Q: The target is a HepT-like domain-containing protein from Nitrospirota: MKRQRIPDLISEIKDEFNIIGILVSDIKETSNELPKSQKKKRIYEESLALKLHNFYTGCERIFQKIADDINGGVPHSIDWHKRLLKSMSLEIEKIRPSVISKETAKALEEYLAFRHVVRNIYGFEIDSERLHRLIEKLDGTYKMMKKEIDAFVDFLRELSE

The starting binder is a nanobody: QVQLVESGGGLVRTGGSLRLSCAASGSGGRPGIFKWYRQAPGLQREWIATIYDGGLIKYASSVEGRFTGSRENEETVYLYLNNLEPEDTAVYYCEVFVYGTGETYWGQGTQVTVSS

A model of the two together, with the target as the first chain:
């Protein structure tokens, strides 16, 4: 790991987390405005599904940056999304501590799995119950992840000293 | 809730050694990152060492080479204080960041006194 890269990595993590925080707030506001009309409700649910897709994509960008700068690269396998996420919940001996807890990684797996469904939606009905369960859990997952990533950023600062 | 208990402090002569321990107990998450601090009378609390869940340990320059940290398991860490000097006299504190909750807990401290 290159010491020159650590301040840049910290800044990149913080910038992306700021964007994710704004997105989490936007998802909450949009969900609170959900209309009762089934036609209008479906339009809102499609928007929310795309926003949840973008939520996980933002988290994954952070994990990719950490993997590139510290782990030695992003996994190359066909299931690399799941492998990347799992790797963030594991320490790497003599290199880095865990980035997130196993509990946070498990919570994020549900958003990763949902993102697969949204990406392939053409002529496909959104699972409204699953969508709203994920929205309900979103704030807790985000807050837990933020505390854990803030602790990882502290580790990165200690490396640059 | 997680509780931290430091132990192993005491009175030693200059050049002596002590082993401090910090044990986390309770429910509400897994202990992740331990830190050791000390506070001498009339001074601000000083960071000494951080012990990570991957076996990584970072030391303050003031104690590097004399103090050694170790981790027995997820709940327990040690700090070995070697070649102690009167200036090392302080209350030594342990702090833990807990995965799953994101909360930080402090122990009550253990007194280390180094005599001439």
């Amino acid at each position: 790991m290159k010491r020159q890269r650590i301040p840049d990595l910290i800044s990149e993590i913080k910038d992306e987390f700021n964007i994710i925080g704004i997105l989490v707030s936007d998802i909450k506001e949009t969900s609170n405005e959900l209309p009762k009309s089934q036609k209008k409700k479906r339009i809102y649910e499609e928007s929310l599904a795309l926003k949840l897709h973008n939520f996980y994509t933002g988290c994954e960008r952070i994990f990719q940056k950490i993997a590139d700068d510290i782990n030695g690269g992003v996994p190359h396998s066909i299931d690399w999304h799941k492998r990347l996420l799992k790797s963030m919940s594991l320490e790497i001996e003599k290199i880095r501590p865990s980035v997130i807890s196993k509990e946070t990684a498990k919570a994020l797996e549900e958003y990763l799995a949902f993102r697969h469904v949204v990406r392939n939606i053409y002529g496909f009905e959104i699972d409204s119950e699953r969508l709203h369960r994920l929205i309900e859990k979103l704030d807790g997952t985000y807050k837990m992840m933020k505390k854990e990533i803030d602790a990882f950023v502290d580790f990165l600062r200690e490396l640059s000293e | 809730q997680v509780q931290l208990v430091e132990s192993g402090g005491g009175l030693v002569r200059t050049g002596g050694s002590l082993r401090l321990s910090c044990a986390a107990s309770g429910s509400g998450g897994r202990p992740g990152i331990f830190k050791w601090y000390r506070q001498a009378p009339g001074l601000q609390r000083e960071w000494i060492a951080t012990i990570y869940d991957g076996g990584l340990i970072k030391y303050a320059s003031s104690v590097e080479g004399r103090f050694t940290g170790s981790r027995e398991n997820e709940e327990t860490v040690y700090l070995y204080l070697n070649n102690l000097e009167p200036e090392d006299t302080a209350v030594y504190y342990c702090e833990v960041f807990v995965y799953g909750t994101g909360e930080t807990y402090w122990g009550q401290g253990t007194q280390v006194t180094v005599s001439s």

Where do they meet?

A: On the target's loop from E91 to S101 and nearby helical residues, including E103, E148, A151, F155 and E158. The binder's CDR2 lies against the loop and F155, CDR3 reaches E148 and A151, and CDR1 reaches E103. Numbering is sequential along each chain, not by an antibody scheme. All structures and outcomes here are computed, not measured. Each mutant is compared with the baseline, the best design so far.

Q: Binder T50 has no steady contact. D53 rests on target P97 and hydrogen-bonds to S98, near the like charge of E91. Is T50N with D53N favourable?

A: No, it is predicted to be strongly unfavourable, with no reliable pose. Asparagine may suit the S98 contact less well here, but either replacement could be responsible.

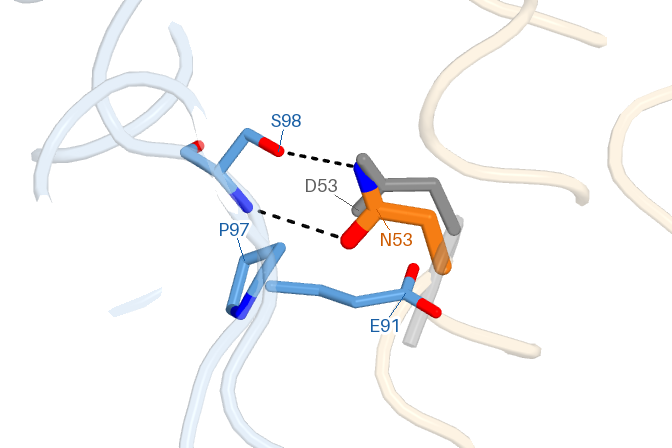
D53N near target E91, P97 and S98, with the old side chain gray, the new one orange and target residues blue. These views use one predicted model apiece and draw its polar contacts as dashes; a bond that most other predictions lack is treated as absent in the text.

Q: Beside D53, binder G54 grazes target E91, E93 and K94. Is binding preserved with D53Q and G54V?

A: No, predicted binding is greatly reduced, and the placement is uncertain. Two larger side chains may crowd the target loop.

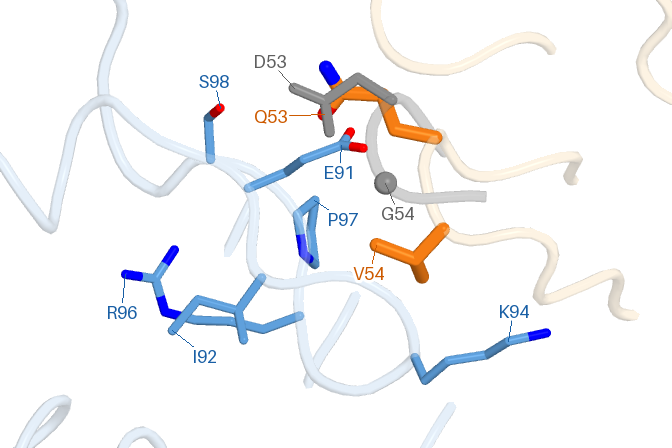
D53Q and G54V near target E91, K94, P97 and S98.

Q: Binder K58 lies against target E158. How does K58F, paired with G54R, alter the interaction?

A: The modelled interaction is sharply diminished, without a dependable pose. Phenylalanine removes a positive charge beside an acid, and arginine may not fit where glycine did.

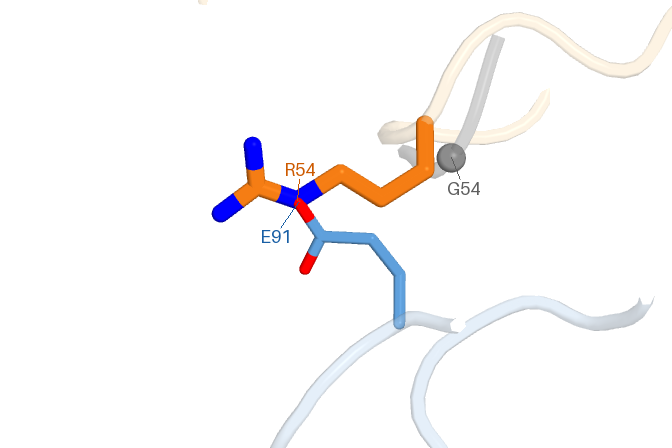
G54R laid onto the baseline pose, near target E91.

Q: What do D53S and G54S, at those two positions facing the target loop, do to affinity?

A: They lower predicted affinity and leave the pose unresolved. Serine is small, so position 54 may need glycine's backbone freedom, though the pair does not isolate that.

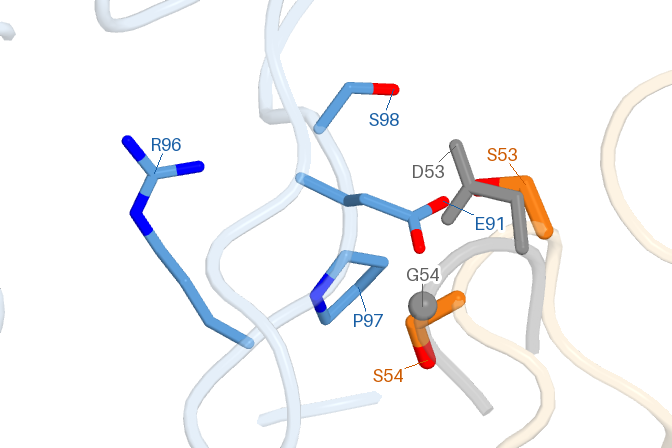
D53S and G54S near target E91, R96, P97 and S98.

Q: Binder F97 packs against target E148 and A151, and the G100 backbone hydrogen-bonds to E148. Are F97P and G100T favourable?

A: No, they are computed to be very unfavourable, with no trustworthy placement. Losing the ring and stiffening CDR3 could both disturb its fit to the helix.

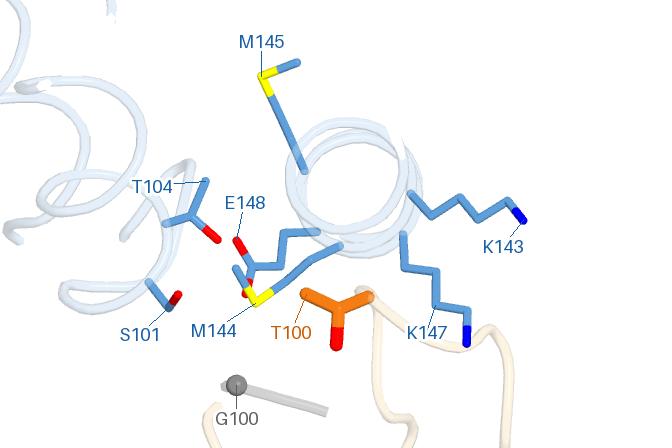
G100T laid onto the baseline pose, near target M144, K147 and E148.

Q: Binder Y52 rests on target P97 and F155 and hydrogen-bonds to E158, while T101 brushes K147. Does binding survive Y52P with T101Y?

A: Predicted binding is reduced, and no pose is convincing. Proline offers neither tyrosine's broad ring nor its hydroxyl, a plausible cause.

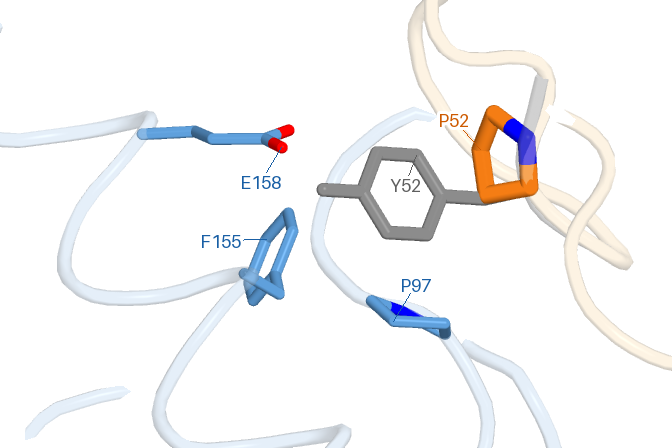
Y52P laid onto the baseline pose, near target P97, F155 and E158.

Q: Binder Y99 leans on target S101, and binder E103 just reaches K147. How do Y99N and E103Y change the interaction?

A: It is greatly diminished in the prediction, with the pose in doubt. Asparagine may be too short at 99, and a negative charge near K147 is also lost.

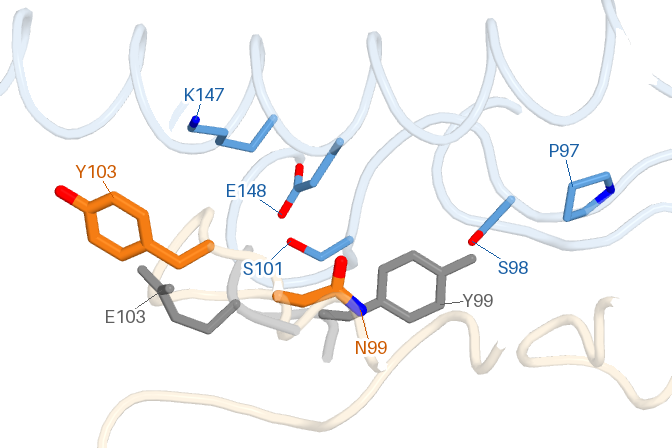
Y99N and E103Y near target S98, S101, K147 and E148.

Q: T50 has no lasting contact, whereas F97 covers target E148 and A151. What do T50R and F97Q do to affinity?

A: They lower expected affinity steeply, leaving no clear pose. Glutamine probably covers the helix less well than a ring, and arginine adds considerable bulk.

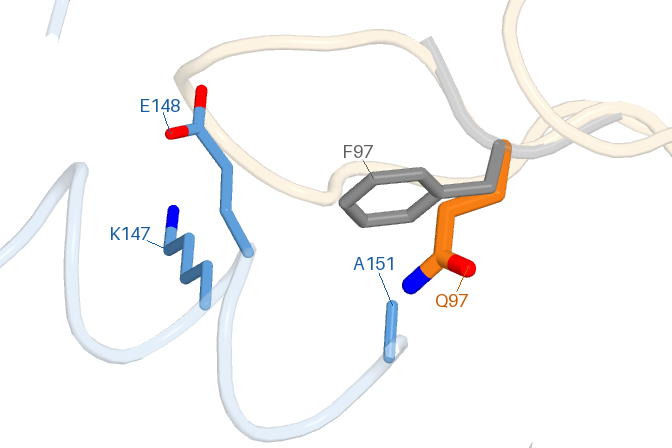
F97Q laid onto the baseline pose, near target K147, E148 and A151.

Q: Binder G102 skims target K147. Is G102D favourable together with F97N and Y99H, at the positions touching A151 and S101?

A: No, the prediction is strongly unfavourable, and the placement unreliable. Every mutant lacking F97 has fared badly, suggesting the ring matters, though it is never replaced alone.

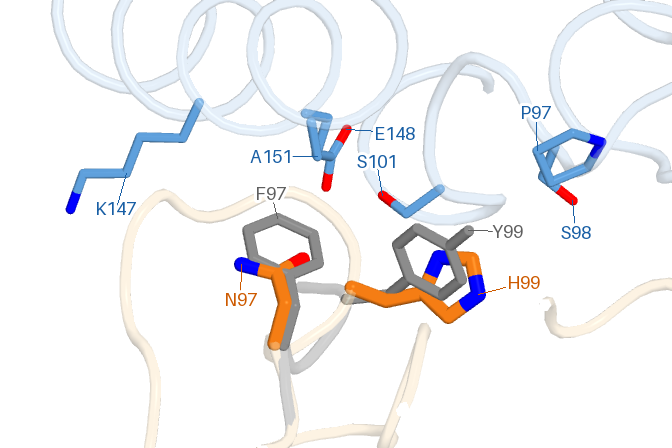
Y99H and F97N laid onto the baseline pose, near target S98, S101, E148 and A151.

Q: D53 bonds to target S98, and binder E103 lightly touches K147. Is binding preserved with D53Y and E103M?

A: No, modelled binding falls a long way, with no settled pose. Tyrosine may be too large for the space beside target P97.

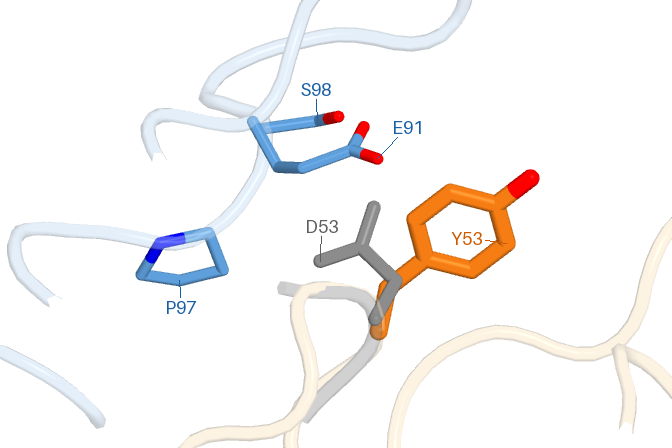
D53Y laid onto the baseline pose, near target E91, P97 and S98.

Q: Binder G55 makes no steady contact, and Y99 sits on target S101. How do G55D and Y99K alter the interaction?

A: The predicted interaction is greatly enhanced, and this mutant becomes the baseline. K99 keeps the S101 contact and hydrogen-bonds to target S98, including its backbone. Binder Y52 now also packs against E158, and R30 is no longer close to the like-charged target K102. Lysine's reach probably helps, since D55 only lands near another acid, target E93, but the two are not separated.

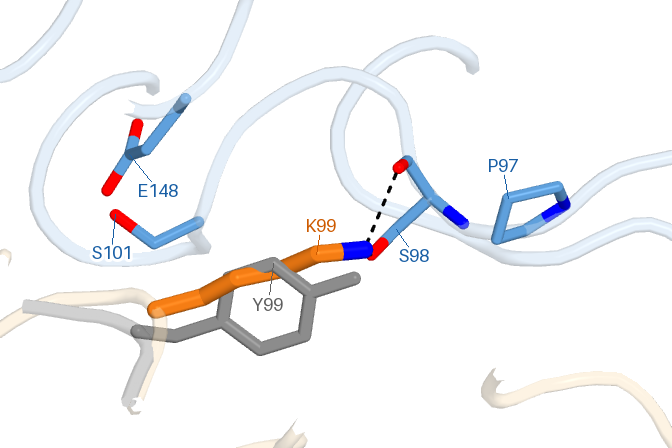
Y99K near target P97, S98, S101 and E148.

Q: Binder P31 grazes target S98, to which D53 still bonds. What do P31N and D53R do to affinity?

A: They lower predicted affinity sharply, and the pose is uncertain. Arginine's charge should suit target E91, so its size may be the problem.

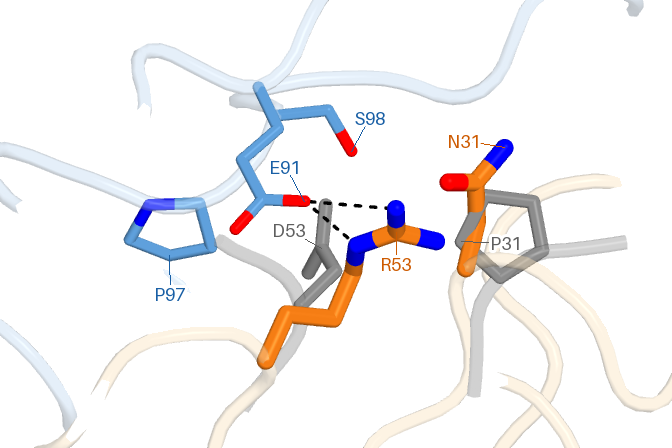
D53R and P31N near target E91, P97 and S98.

Q: Binder R30 forms a salt bridge with target E103. Is R30H favourable alongside D53S, at the S98 contact?

A: No, it is modelled as highly unfavourable, without a credible pose. Histidine is shorter and mostly uncharged, so the bridge is probably lost, though serine's share is unknown.

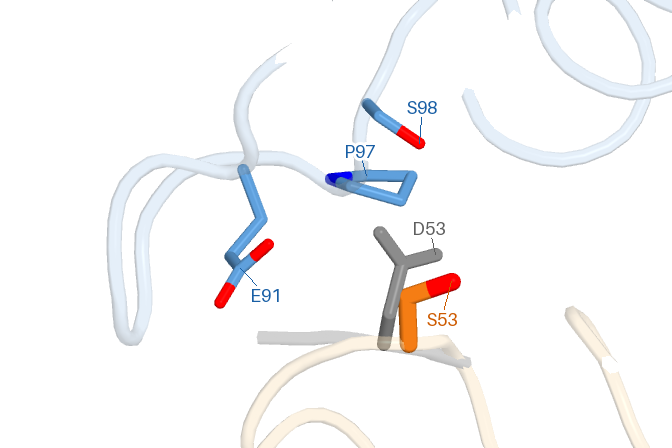
D53S laid onto the baseline pose, near target E91, P97 and S98.

Q: Binder L56 lies along target K94 to P97 and against F155. P31 brushes S98, and T101 has no regular contact. Is binding preserved with P31D, L56I and T101Q?

A: Preserved and improved, by prediction, so all three enter the baseline. I56 keeps the contacts except P97, D31 sits near the like charge of target E91, and Q101 grazes M144. Binder K58 loses a hydrogen bond to the E158 backbone. These contacts do not explain the gain.

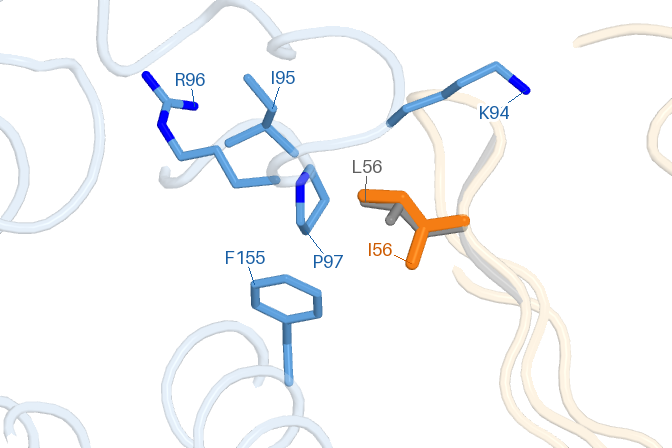
L56I near target K94, I95, R96, P97 and F155.

Q: Binder G32 has no steady contact, while D53 still touches target P97 and S98 near E91. How do G32L and D53S alter the interaction?

A: The computed interaction is enhanced, and both join the baseline. S53 gives up P97 and S98 but hydrogen-bonds to E91, while L32 makes no lasting contact. Binder K35 gains a salt bridge to target D154, W47 and T50 engage E158, and I56 leaves I95. Removing a charge beside E91 may help, but D53S appeared in two poorer mutants, so any benefit seems to depend on the surrounding residues.

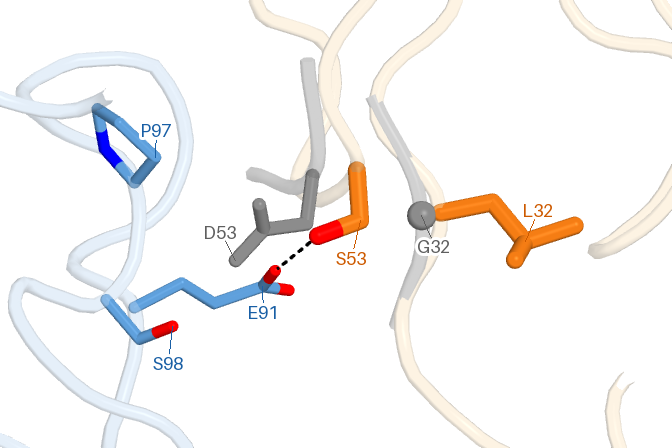
D53S and G32L near target E91, P97 and S98.

Q: Y52 contacts target P97, F155 and E158, and K58 lies against E158 and L159. What do Y52I and K58E do to affinity?

A: They lower modelled affinity greatly, with no secure pose. Isoleucine cannot donate the hydrogen bond to E158, and glutamate would probably repel that acid.

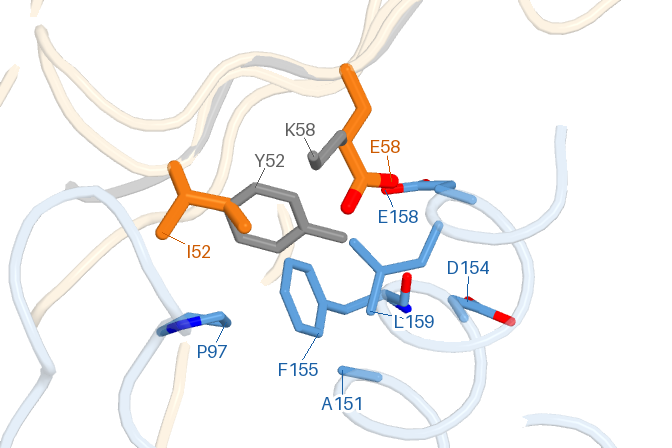
Y52I and K58E laid onto the baseline pose, near target P97, F155, E158 and L159.

Q: Binder T50 now hydrogen-bonds to target E158, and D55 rests on K94 near E93. Are T50Y and D55E favourable?

A: No, they are predicted to be very unfavourable, and the placement is doubtful. Tyrosine may overfill threonine's space, and the longer acid may approach E93 too closely.

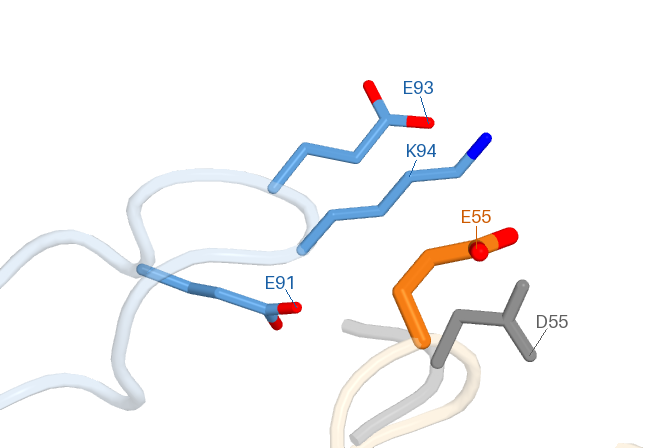
D55E near target E91, E93 and K94.

Q: Binder S53 bonds to target E91, K99 to S98, and the G100 backbone to E148. Is binding preserved with S53L, K99N and G100N?

A: No, predicted binding is much reduced, with no reliable pose. Leucine lacks the hydroxyl, and asparagine may fall short at 99 and restrict the backbone at 100.

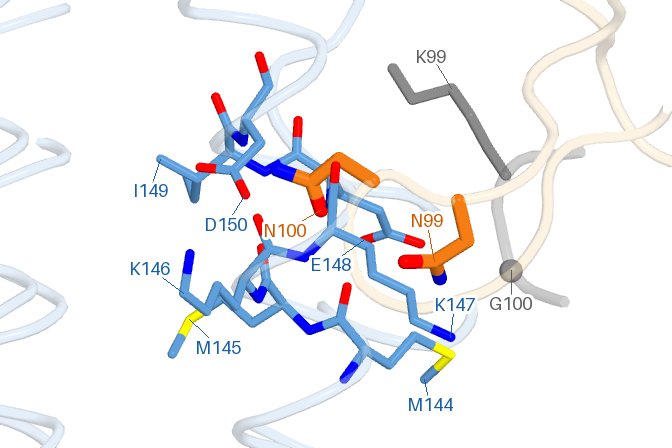
K99N and G100N laid onto the baseline pose, near target M144, K147 and E148.

Q: Which design is best overall?

A: The one carrying P31D, G32L, D53S, G55D, L56I, Y99K and T101Q. It has a confident modelled interface and is predicted to bind far better than the start. Its sequence is: QVQLVESGGGLVRTGGSLRLSCAASGSGGRDLIFKWYRQAPGLQREWIATIYSGDIIKYASSVEGRFTGSRENEETVYLYLNNLEPEDTAVYYCEVFVKGQGETYWGQGTQVTVSS

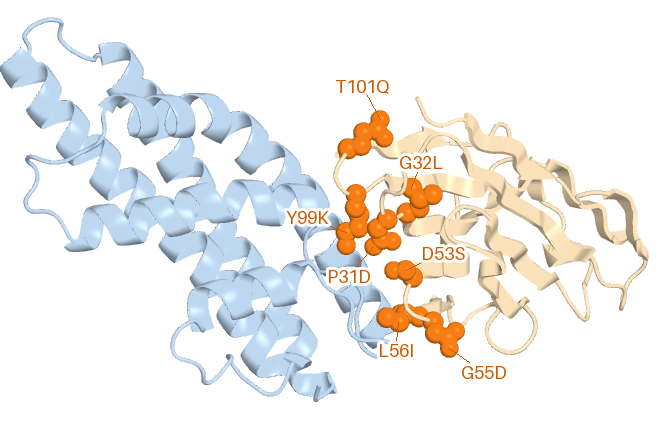
The final complex, with the target pale blue, the binder pale orange and side chains that differ from the start as orange spheres.

Q: What does this target want from a binder?

A: The predictions favour positive side chains facing its acids: binder R30 at target E103, K35 at D154 and K58 beside E158. They favour rings at binder 52, covering P97 and F155 with a hydroxyl for E158, and at 97, against K147, E148 and A151. Binder T50 and W47 also engage E158.

Along the target loop, they favour an aliphatic side chain at binder 56, lysine at 99 to reach S98, and a small polar residue at 53, with serine bonding to E91 in the final setting. Glycines at binder 54, 100 and 102 offer backbone hydrogen bonds, to target E91 and K94, to E148 and to K147 respectively.

The predictions disfavour bulk at binder 50, 53 and 54, losing either ring, and an acid at 58. Every mutant combines replacements, so these preferences are inferences about each position.